# Fitting a minibinder to a DUF2007 protein

An arginine projects from a helix of the target, a DUF2007 domain-containing protein from Ekhidna sp., offering a charged, hydrogen-bonding tip and a long stem to pack against. The trials below vary a 78-residue minibinder facing it. None of these binders has been made or assayed; all structures and binding effects are predictions.

Target: MSKWQSVYKDQQEYRVDIVKAILNEVGILSVKINKTVSAHGFGNFEVFVAPDNVLRAIRVIKEEINFE

Starting binder: SLVDEAVEALEKFVNEGDASEFIELLENASVDDLVEVFTRVDKSGLMEDFIEALLKVSDETLDKLSIAYRRYVEALSQ

That arginine is the target's Arg59. Substitutions are always in the binder, and each trial modifies the incumbent, the best design so far.

## Trial 1

Two substitutions fall in helix 5: leucine 62 to tyrosine and arginine 70 to alanine. The leucine rests against target Arg56 and Arg59; the arginine touches target Pro51 and forms a salt bridge with target Asp52. For predicted binding, the pair is roughly neutral, and the incumbent stays.

Tyr62 hydrogen-bonds to the backbone of target Leu55, while the salt bridge and the binder's backbone hydrogen bonds to target Arg59 disappear. Gains and losses may cancel.

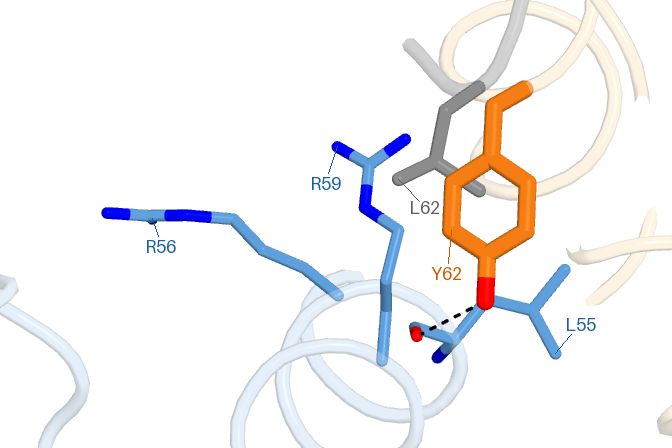
Leucine 62 (gray) to tyrosine (orange), with target Leu55, Arg56 and Arg59 (blue). Each close-up shows one of several predicted models, with close polar atoms joined by dashes; some don't hold up in repeat predictions, and the text doesn't count them.

## Trial 2

Valine 57 to threonine accompanies leucine 62 to phenylalanine. Both old residues meet target Arg59, the valine through a backbone hydrogen bond from a loop. Computed binding is much weaker.

Phe62 still reaches the target, but binder positions 54 and 57 lose their hydrogen bonds to Arg59. Trial 1 tolerates that same loss, so it does not explain the drop.

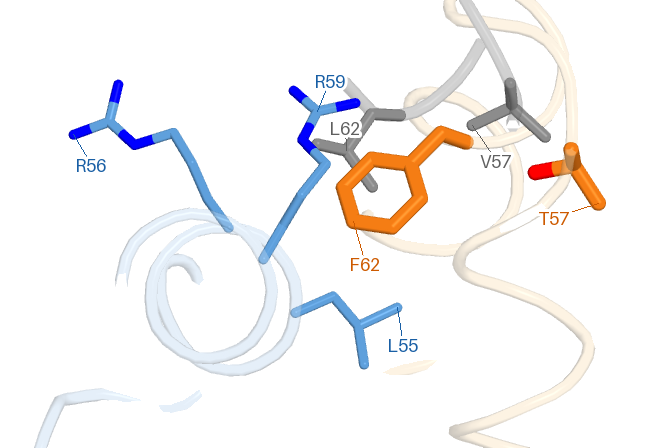
Leucine 62 to phenylalanine and valine 57 to threonine, with target Leu55, Arg56 and Arg59.

## Trial 3

Phenylalanine 38 to alanine removes a helix 3 ring that grazes target Leu55, and arginine 70 to lysine changes the partner of target Asp52. Affinity probably sinks far below the incumbent's.

The binder shifts, neither new residue holds a contact, and binder Glu52 loses its salt bridge to target Lys62. The ring may support the binder's fold, though neither substitution is isolated.

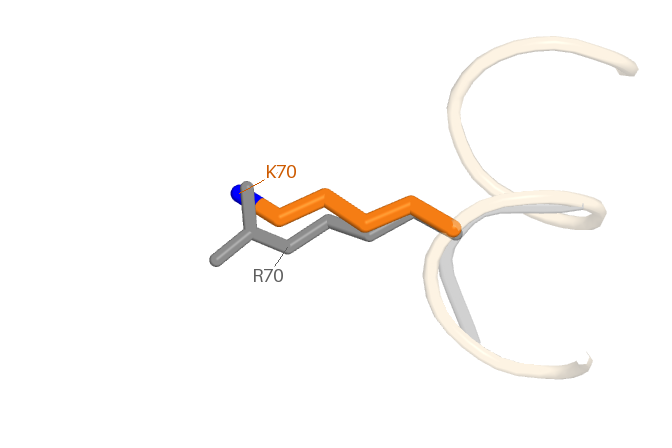
Arginine 70 to lysine, with the old binder laid onto the new pose and no target residue near enough to draw.

## Trial 4

Arginine 70 to threonine alters only the side chain facing target Pro51 and Asp52. This binder is predicted to bind about as strongly as the incumbent, which remains.

Thr70 touches Pro51 and hydrogen-bonds to the backbone of Asp52. The salt bridge seems dispensable, perhaps because water competes for exposed charges.

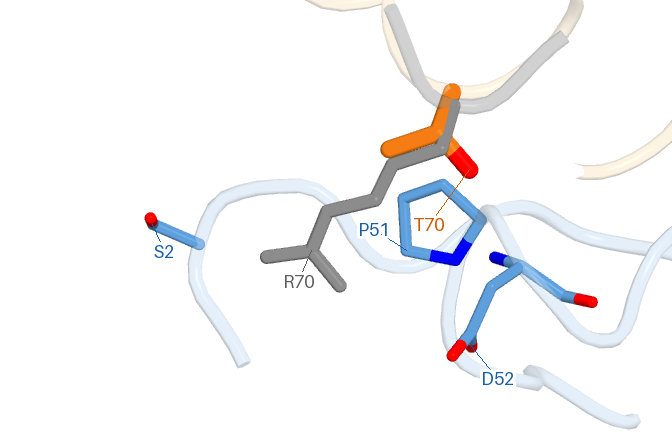
Arginine 70 to threonine, with target Ser2, Pro51 and Asp52.

## Trial 5

Valine 73 to leucine lengthens a helix 5 side chain that only brushes target Lys3, Gln5 and Pro51. The variant is expected to bind better and becomes the incumbent.

Leu73 settles against Gln5 and Pro51. Its extra carbon probably closes a gap that valine cannot span.

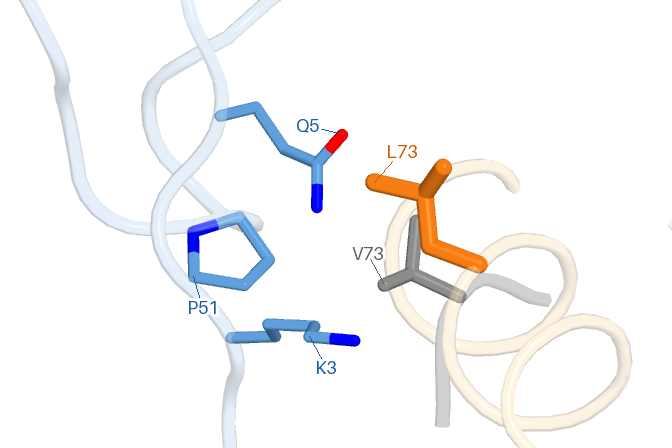
Valine 73 to leucine, with target Lys3, Gln5 and Pro51.

## Trial 6

Valine 57 to tryptophan changes the loop bonded to target Arg59, and leucine 73 to phenylalanine changes the contact with target Gln5 and Pro51. The result is a far weaker predicted binder.

Trp57 keeps its backbone hydrogen bond and Phe73 adds target Lys3, but binder Leu54 loses its hydrogen bond to Arg59. The bulky rings may distort the fit.

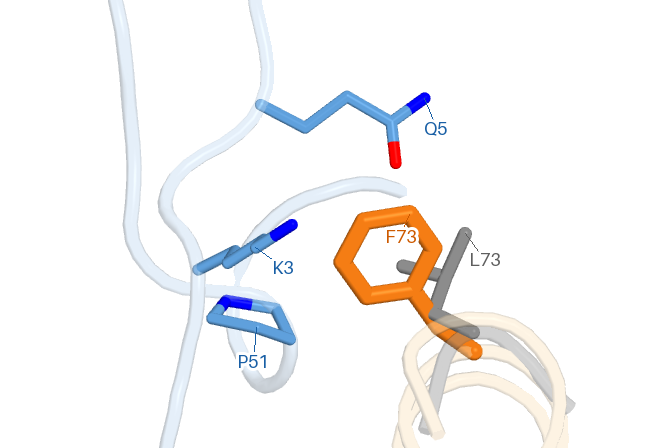
Leucine 73 to phenylalanine, with target Lys3, Gln5 and Pro51.

## Trial 7

Leucine 62 to arginine replaces a side chain now nestled among target Leu55, Arg56 and Arg59. As far as modelled binding goes, this is strongly detrimental.

The binder can no longer be placed reliably. A positive charge between target arginines is probably repelled, whereas leucine can lie along their hydrocarbon stems.

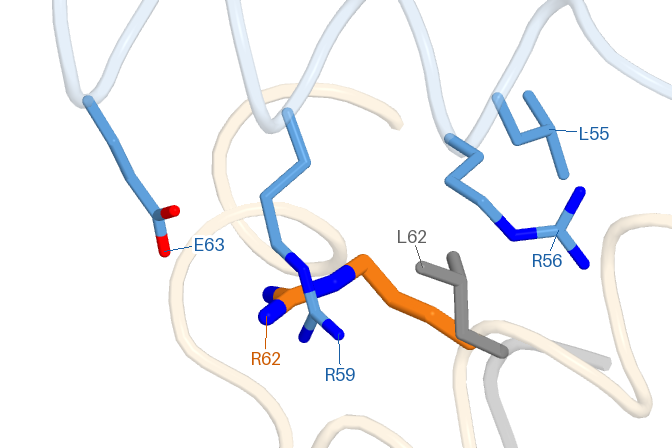
Leucine 62 to arginine, laid onto the earlier pose, with target Leu55, Arg56, Arg59 and Glu63.

## Trial 8

Phenylalanine 38 to tyrosine comes with isoleucine 51 to phenylalanine. The old ring skims target Leu55; the isoleucine, in helix 4, touches target Ile58 and Lys62. Computed binding is much tighter, and both substitutions join Leu73 in the incumbent.

Phe51 covers target Leu55 and Ile58, while Tyr38 stays marginal. Binder Glu48, Phe50 and Leu54 gain contacts with target Lys62, Leu55 and Arg59, respectively, although binder Leu55 leaves Arg59. A broad ring on a hydrophobic patch is the likeliest cause, but this trial cannot separate the substitutions.

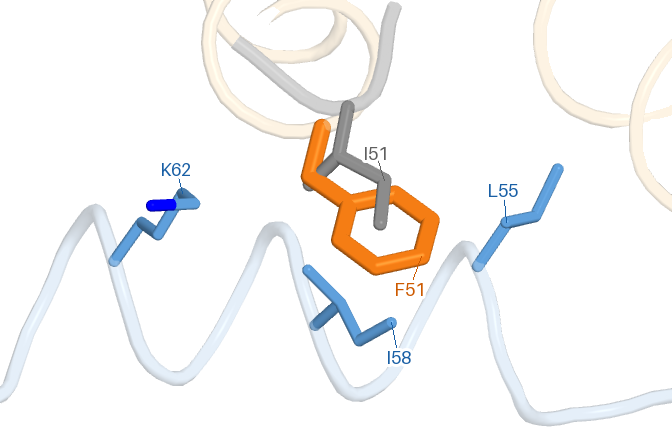
Isoleucine 51 to phenylalanine, with target Leu55, Ile58 and Lys62.

## Trial 9

Leucine 73 to phenylalanine, now alone, enlarges the residue lying against target Gln5 and Pro51. Predicted affinity falls below the incumbent's.

Phe73 keeps Gln5 but loses Pro51. With valine apparently too short and phenylalanine too bulky, this spot seems to select for shape.

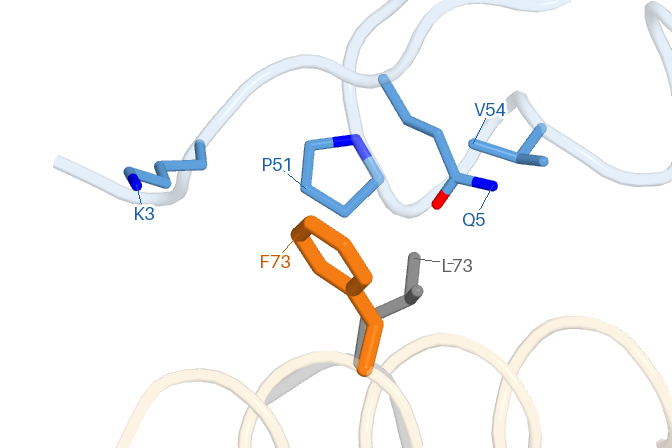
Leucine 73 to phenylalanine, with target Lys3, Gln5, Pro51 and Val54.

## Trial 10

Phenylalanine 50 to tryptophan alters a helix 4 contact with target Leu55, and leucine 73 to serine alters the one with target Gln5 and Pro51. This binder is predicted to bind far more weakly.

Both new residues only graze those partners. Serine is probably too small and tryptophan may fit awkwardly; their shares of the loss are unknown.

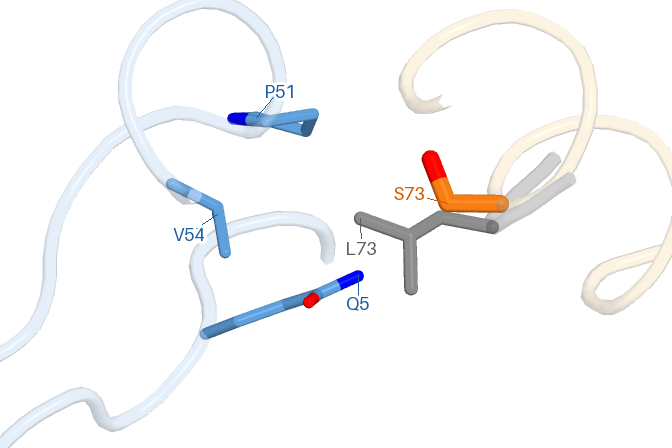
Leucine 73 to serine, with target Gln5, Pro51 and Val54.

## Trial 11

Phenylalanine 50 to methionine and leucine 62 to glutamine replace residues that both lean on target Leu55. The variant is expected to bind much worse.

No dependable complex emerges, so new contacts cannot be read. Glutamine's polar tip may suit the site poorly, but methionine could also contribute.

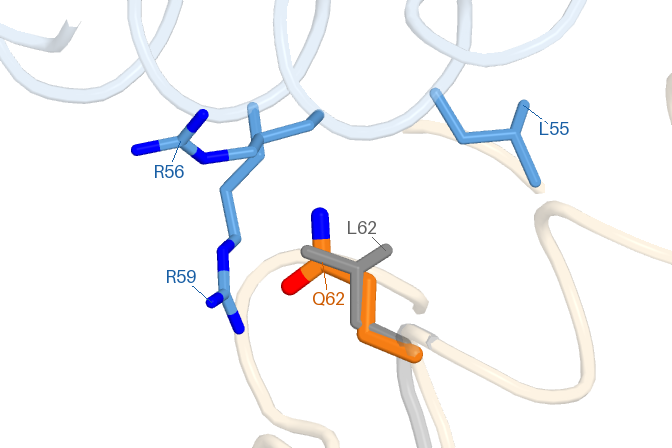
Leucine 62 to glutamine, laid onto the earlier pose, with target Leu55, Arg56 and Arg59.

## Trial 12

Glutamate 52 to aspartate shortens a helix 4 side chain paired with target Lys62. The modelled binder is comparable to the incumbent, which keeps its place.

Asp52 preserves the salt bridge, probably because the flexible lysine accommodates a shorter partner.

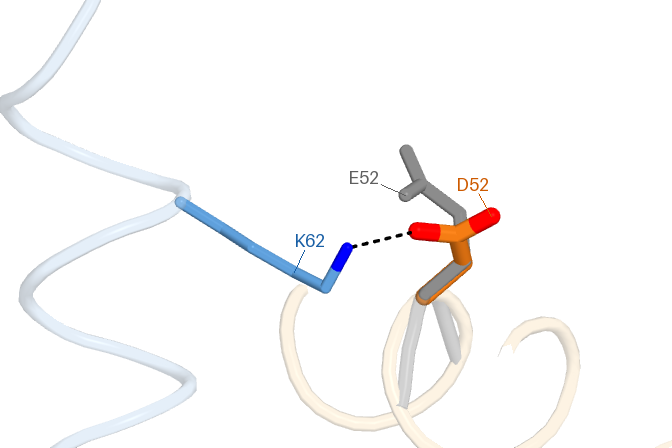
Glutamate 52 to aspartate, with target Lys62.

## Trial 13

Aspartate 59 to tyrosine, in helix 5, joins leucine 62 to glutamine. The aspartate forms a salt bridge with target Arg59, which the leucine also touches. For predicted binding, the pair is severely detrimental.

The binder's placement becomes uncertain. Tyrosine cannot replace the negative charge, but with glutamine also present, the value of that charge remains unresolved.

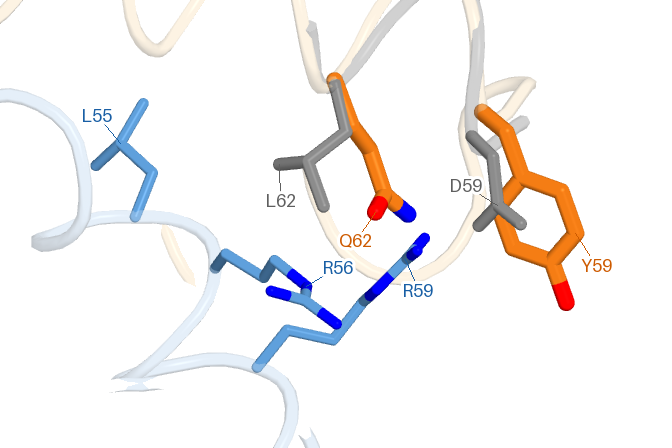
Leucine 62 to glutamine and aspartate 59 to tyrosine, laid onto the earlier pose, with target Leu55, Arg56 and Arg59.

## Trial 14

Tyrosine 38 to phenylalanine is paired with serine 58 to aspartate in the loop. The old residues lightly touch target Leu55 and Arg59, respectively. Computed binding is essentially unaltered, and neither substitution is kept.

Both positions remain peripheral. The contacts that binder Glu48, Phe50 and Leu54 gain in trial 8 vanish at no evident cost, pointing to Phe51 as the main source of that improvement.

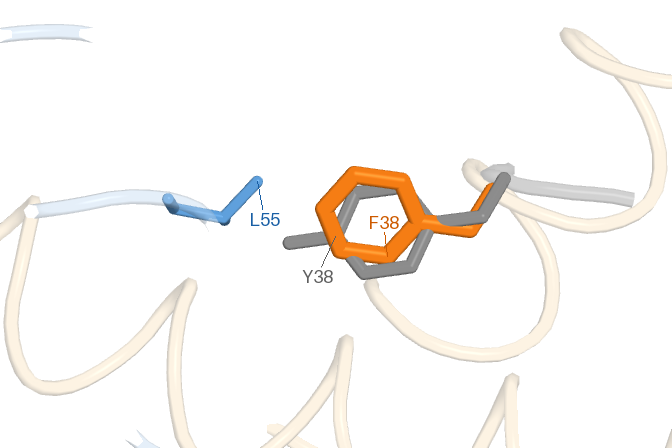
Tyrosine 38 to phenylalanine, with target Leu55.

## Trial 15

Leucine 62 to glutamine now appears alone, at the contact with target Leu55, Arg56 and Arg59. Predicted affinity drops far below the incumbent's.

The binder finds no convincing position, suggesting that even an uncharged amide cannot replace hydrophobic packing here. This substitution alone could account for trials 11 and 13.

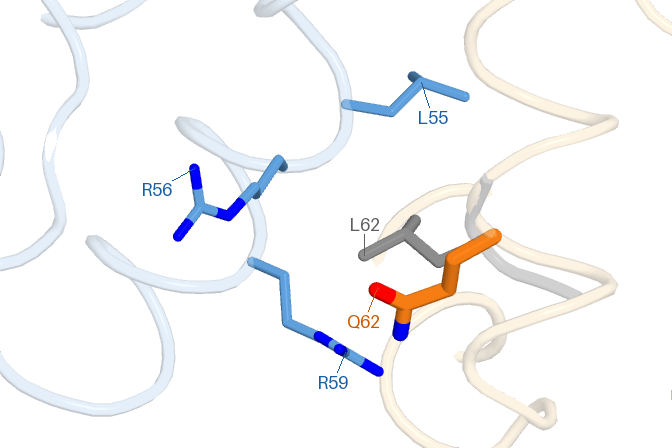
Leucine 62 to glutamine, laid onto the earlier pose, beside target Leu55, Arg56 and Arg59.

## Trial 16

Valine 57 to tyrosine and arginine 70 to histidine change the partners of target Arg59 and Asp52, respectively. This binder is modelled to bind far more weakly.

Its docking is too uncertain to interpret. Because position 70 accepts alanine and threonine, suspicion falls on the loop, though histidine is not cleared.

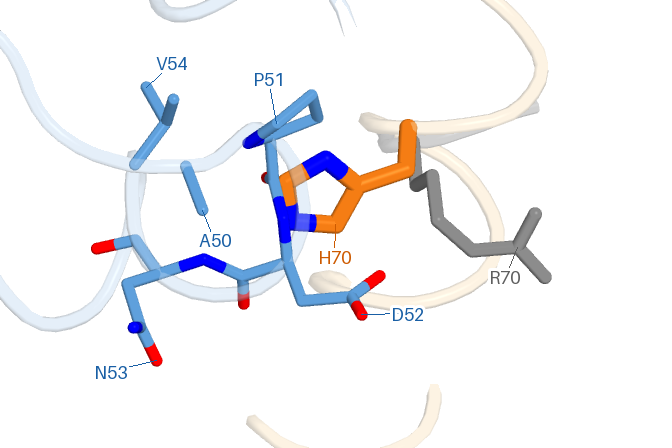
Arginine 70 to histidine, laid onto the earlier pose, with target Ala50 through Val54.

## Trial 17

Valine 7 to isoleucine affects a helix 1 residue with no lasting target contact, while arginine 70 to valine affects the one facing target Pro51 and Asp52. The variant is expected to bind about equally, so the incumbent stands.

Ile7 stays off the interface, and Val70 touches both target residues without a salt bridge. Again, that charge appears optional.

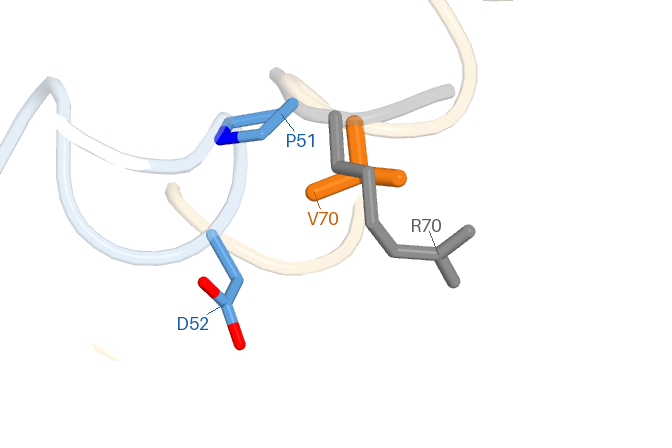
Arginine 70 to valine, with target Pro51 and Asp52.

## Trial 18

Leucine 62 to aspartate and arginine 70 to aspartate replace the residues beside target Arg59 and Asp52, respectively. In terms of predicted binding, they are highly detrimental.

No trustworthy arrangement results. Asp62 probably sacrifices packing that nearby positive charges cannot repay, and Asp70 may repel target Asp52.

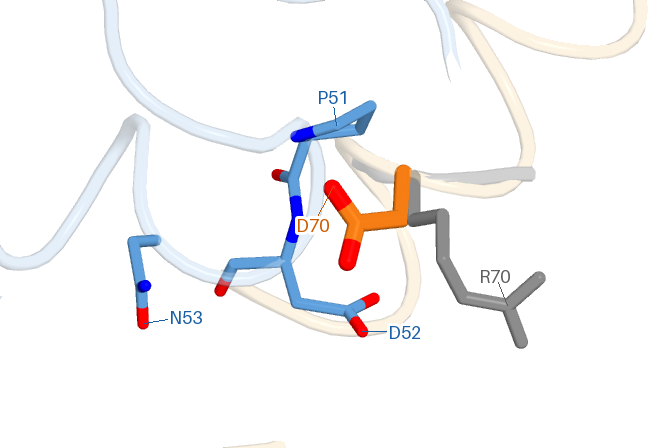
Arginine 70 to aspartate, laid onto the earlier pose, with target Pro51, Asp52 and Asn53.

## Trial 19

Phenylalanine 51 to valine shrinks the side chain spanning target Leu55 and Ile58. Computed binding is weaker.

Val51 touches target Ile58 and Lys62 but misses Leu55, as the original isoleucine does. This supports the inference that the ring helps by covering both hydrophobic residues.

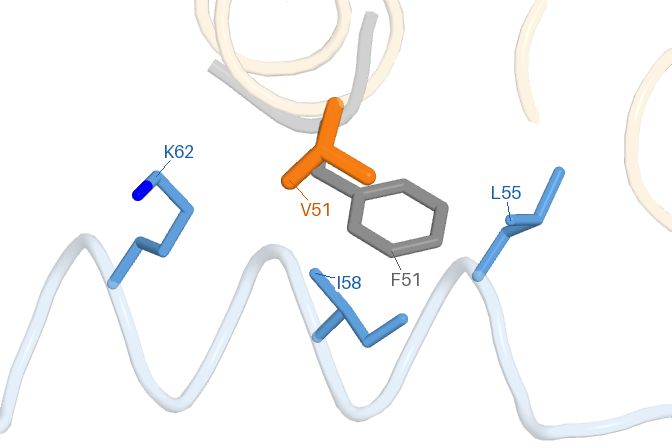
Phenylalanine 51 to valine, with target Leu55, Ile58 and Lys62.

## What the target asks of a binder

The best design is that of trial 8, carrying phenylalanine 38 to tyrosine, isoleucine 51 to phenylalanine and valine 73 to leucine. Its interface is confidently modelled, and it is predicted to bind far better than the start.

Final binder: SLVDEAVEALEKFVNEGDASEFIELLENASVDDLVEVYTRVDKSGLMEDFFEALLKVSDETLDKLSIAYRRYLEALSQ

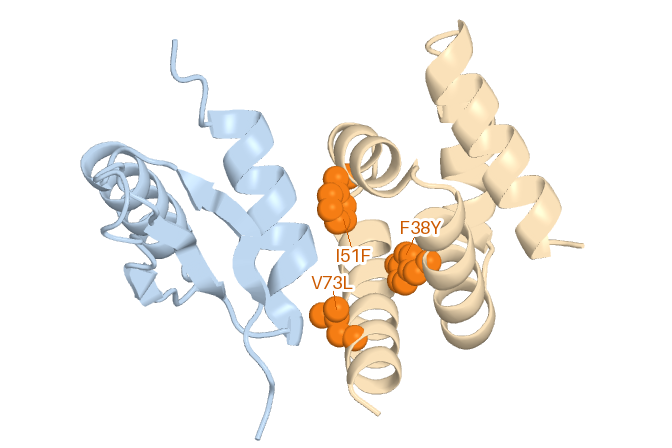
The final complex, with the target pale blue, the binder pale orange and side chains that differ from the start as orange spheres.

The predictions favor well-fitted hydrophobic side chains at three binder positions: phenylalanine at 51 across target Leu55 and Ile58, leucine at 62 among target Leu55, Arg56 and Arg59, and leucine at 73 against target Gln5 and Pro51. Binder Tyr69 adds packing on target Val54 and Leu55 but is never varied.

Target Arg59 is also held by binder Asp59 and the backbones of Leu54 and Val57. Keeping these is prudent, although positions 57 and 59 change only alongside others. The binder's other salt bridges look more forgiving: position 52 accepts either acid, and position 70 accepts small uncharged residues.

Above all, the predictions disfavor a charge or glutamine at binder position 62, where tyrosine is tolerated in one pairing. They also argue against shrinking position 51, going smaller or bulkier than leucine at 73 and, less certainly, removing the ring at 38.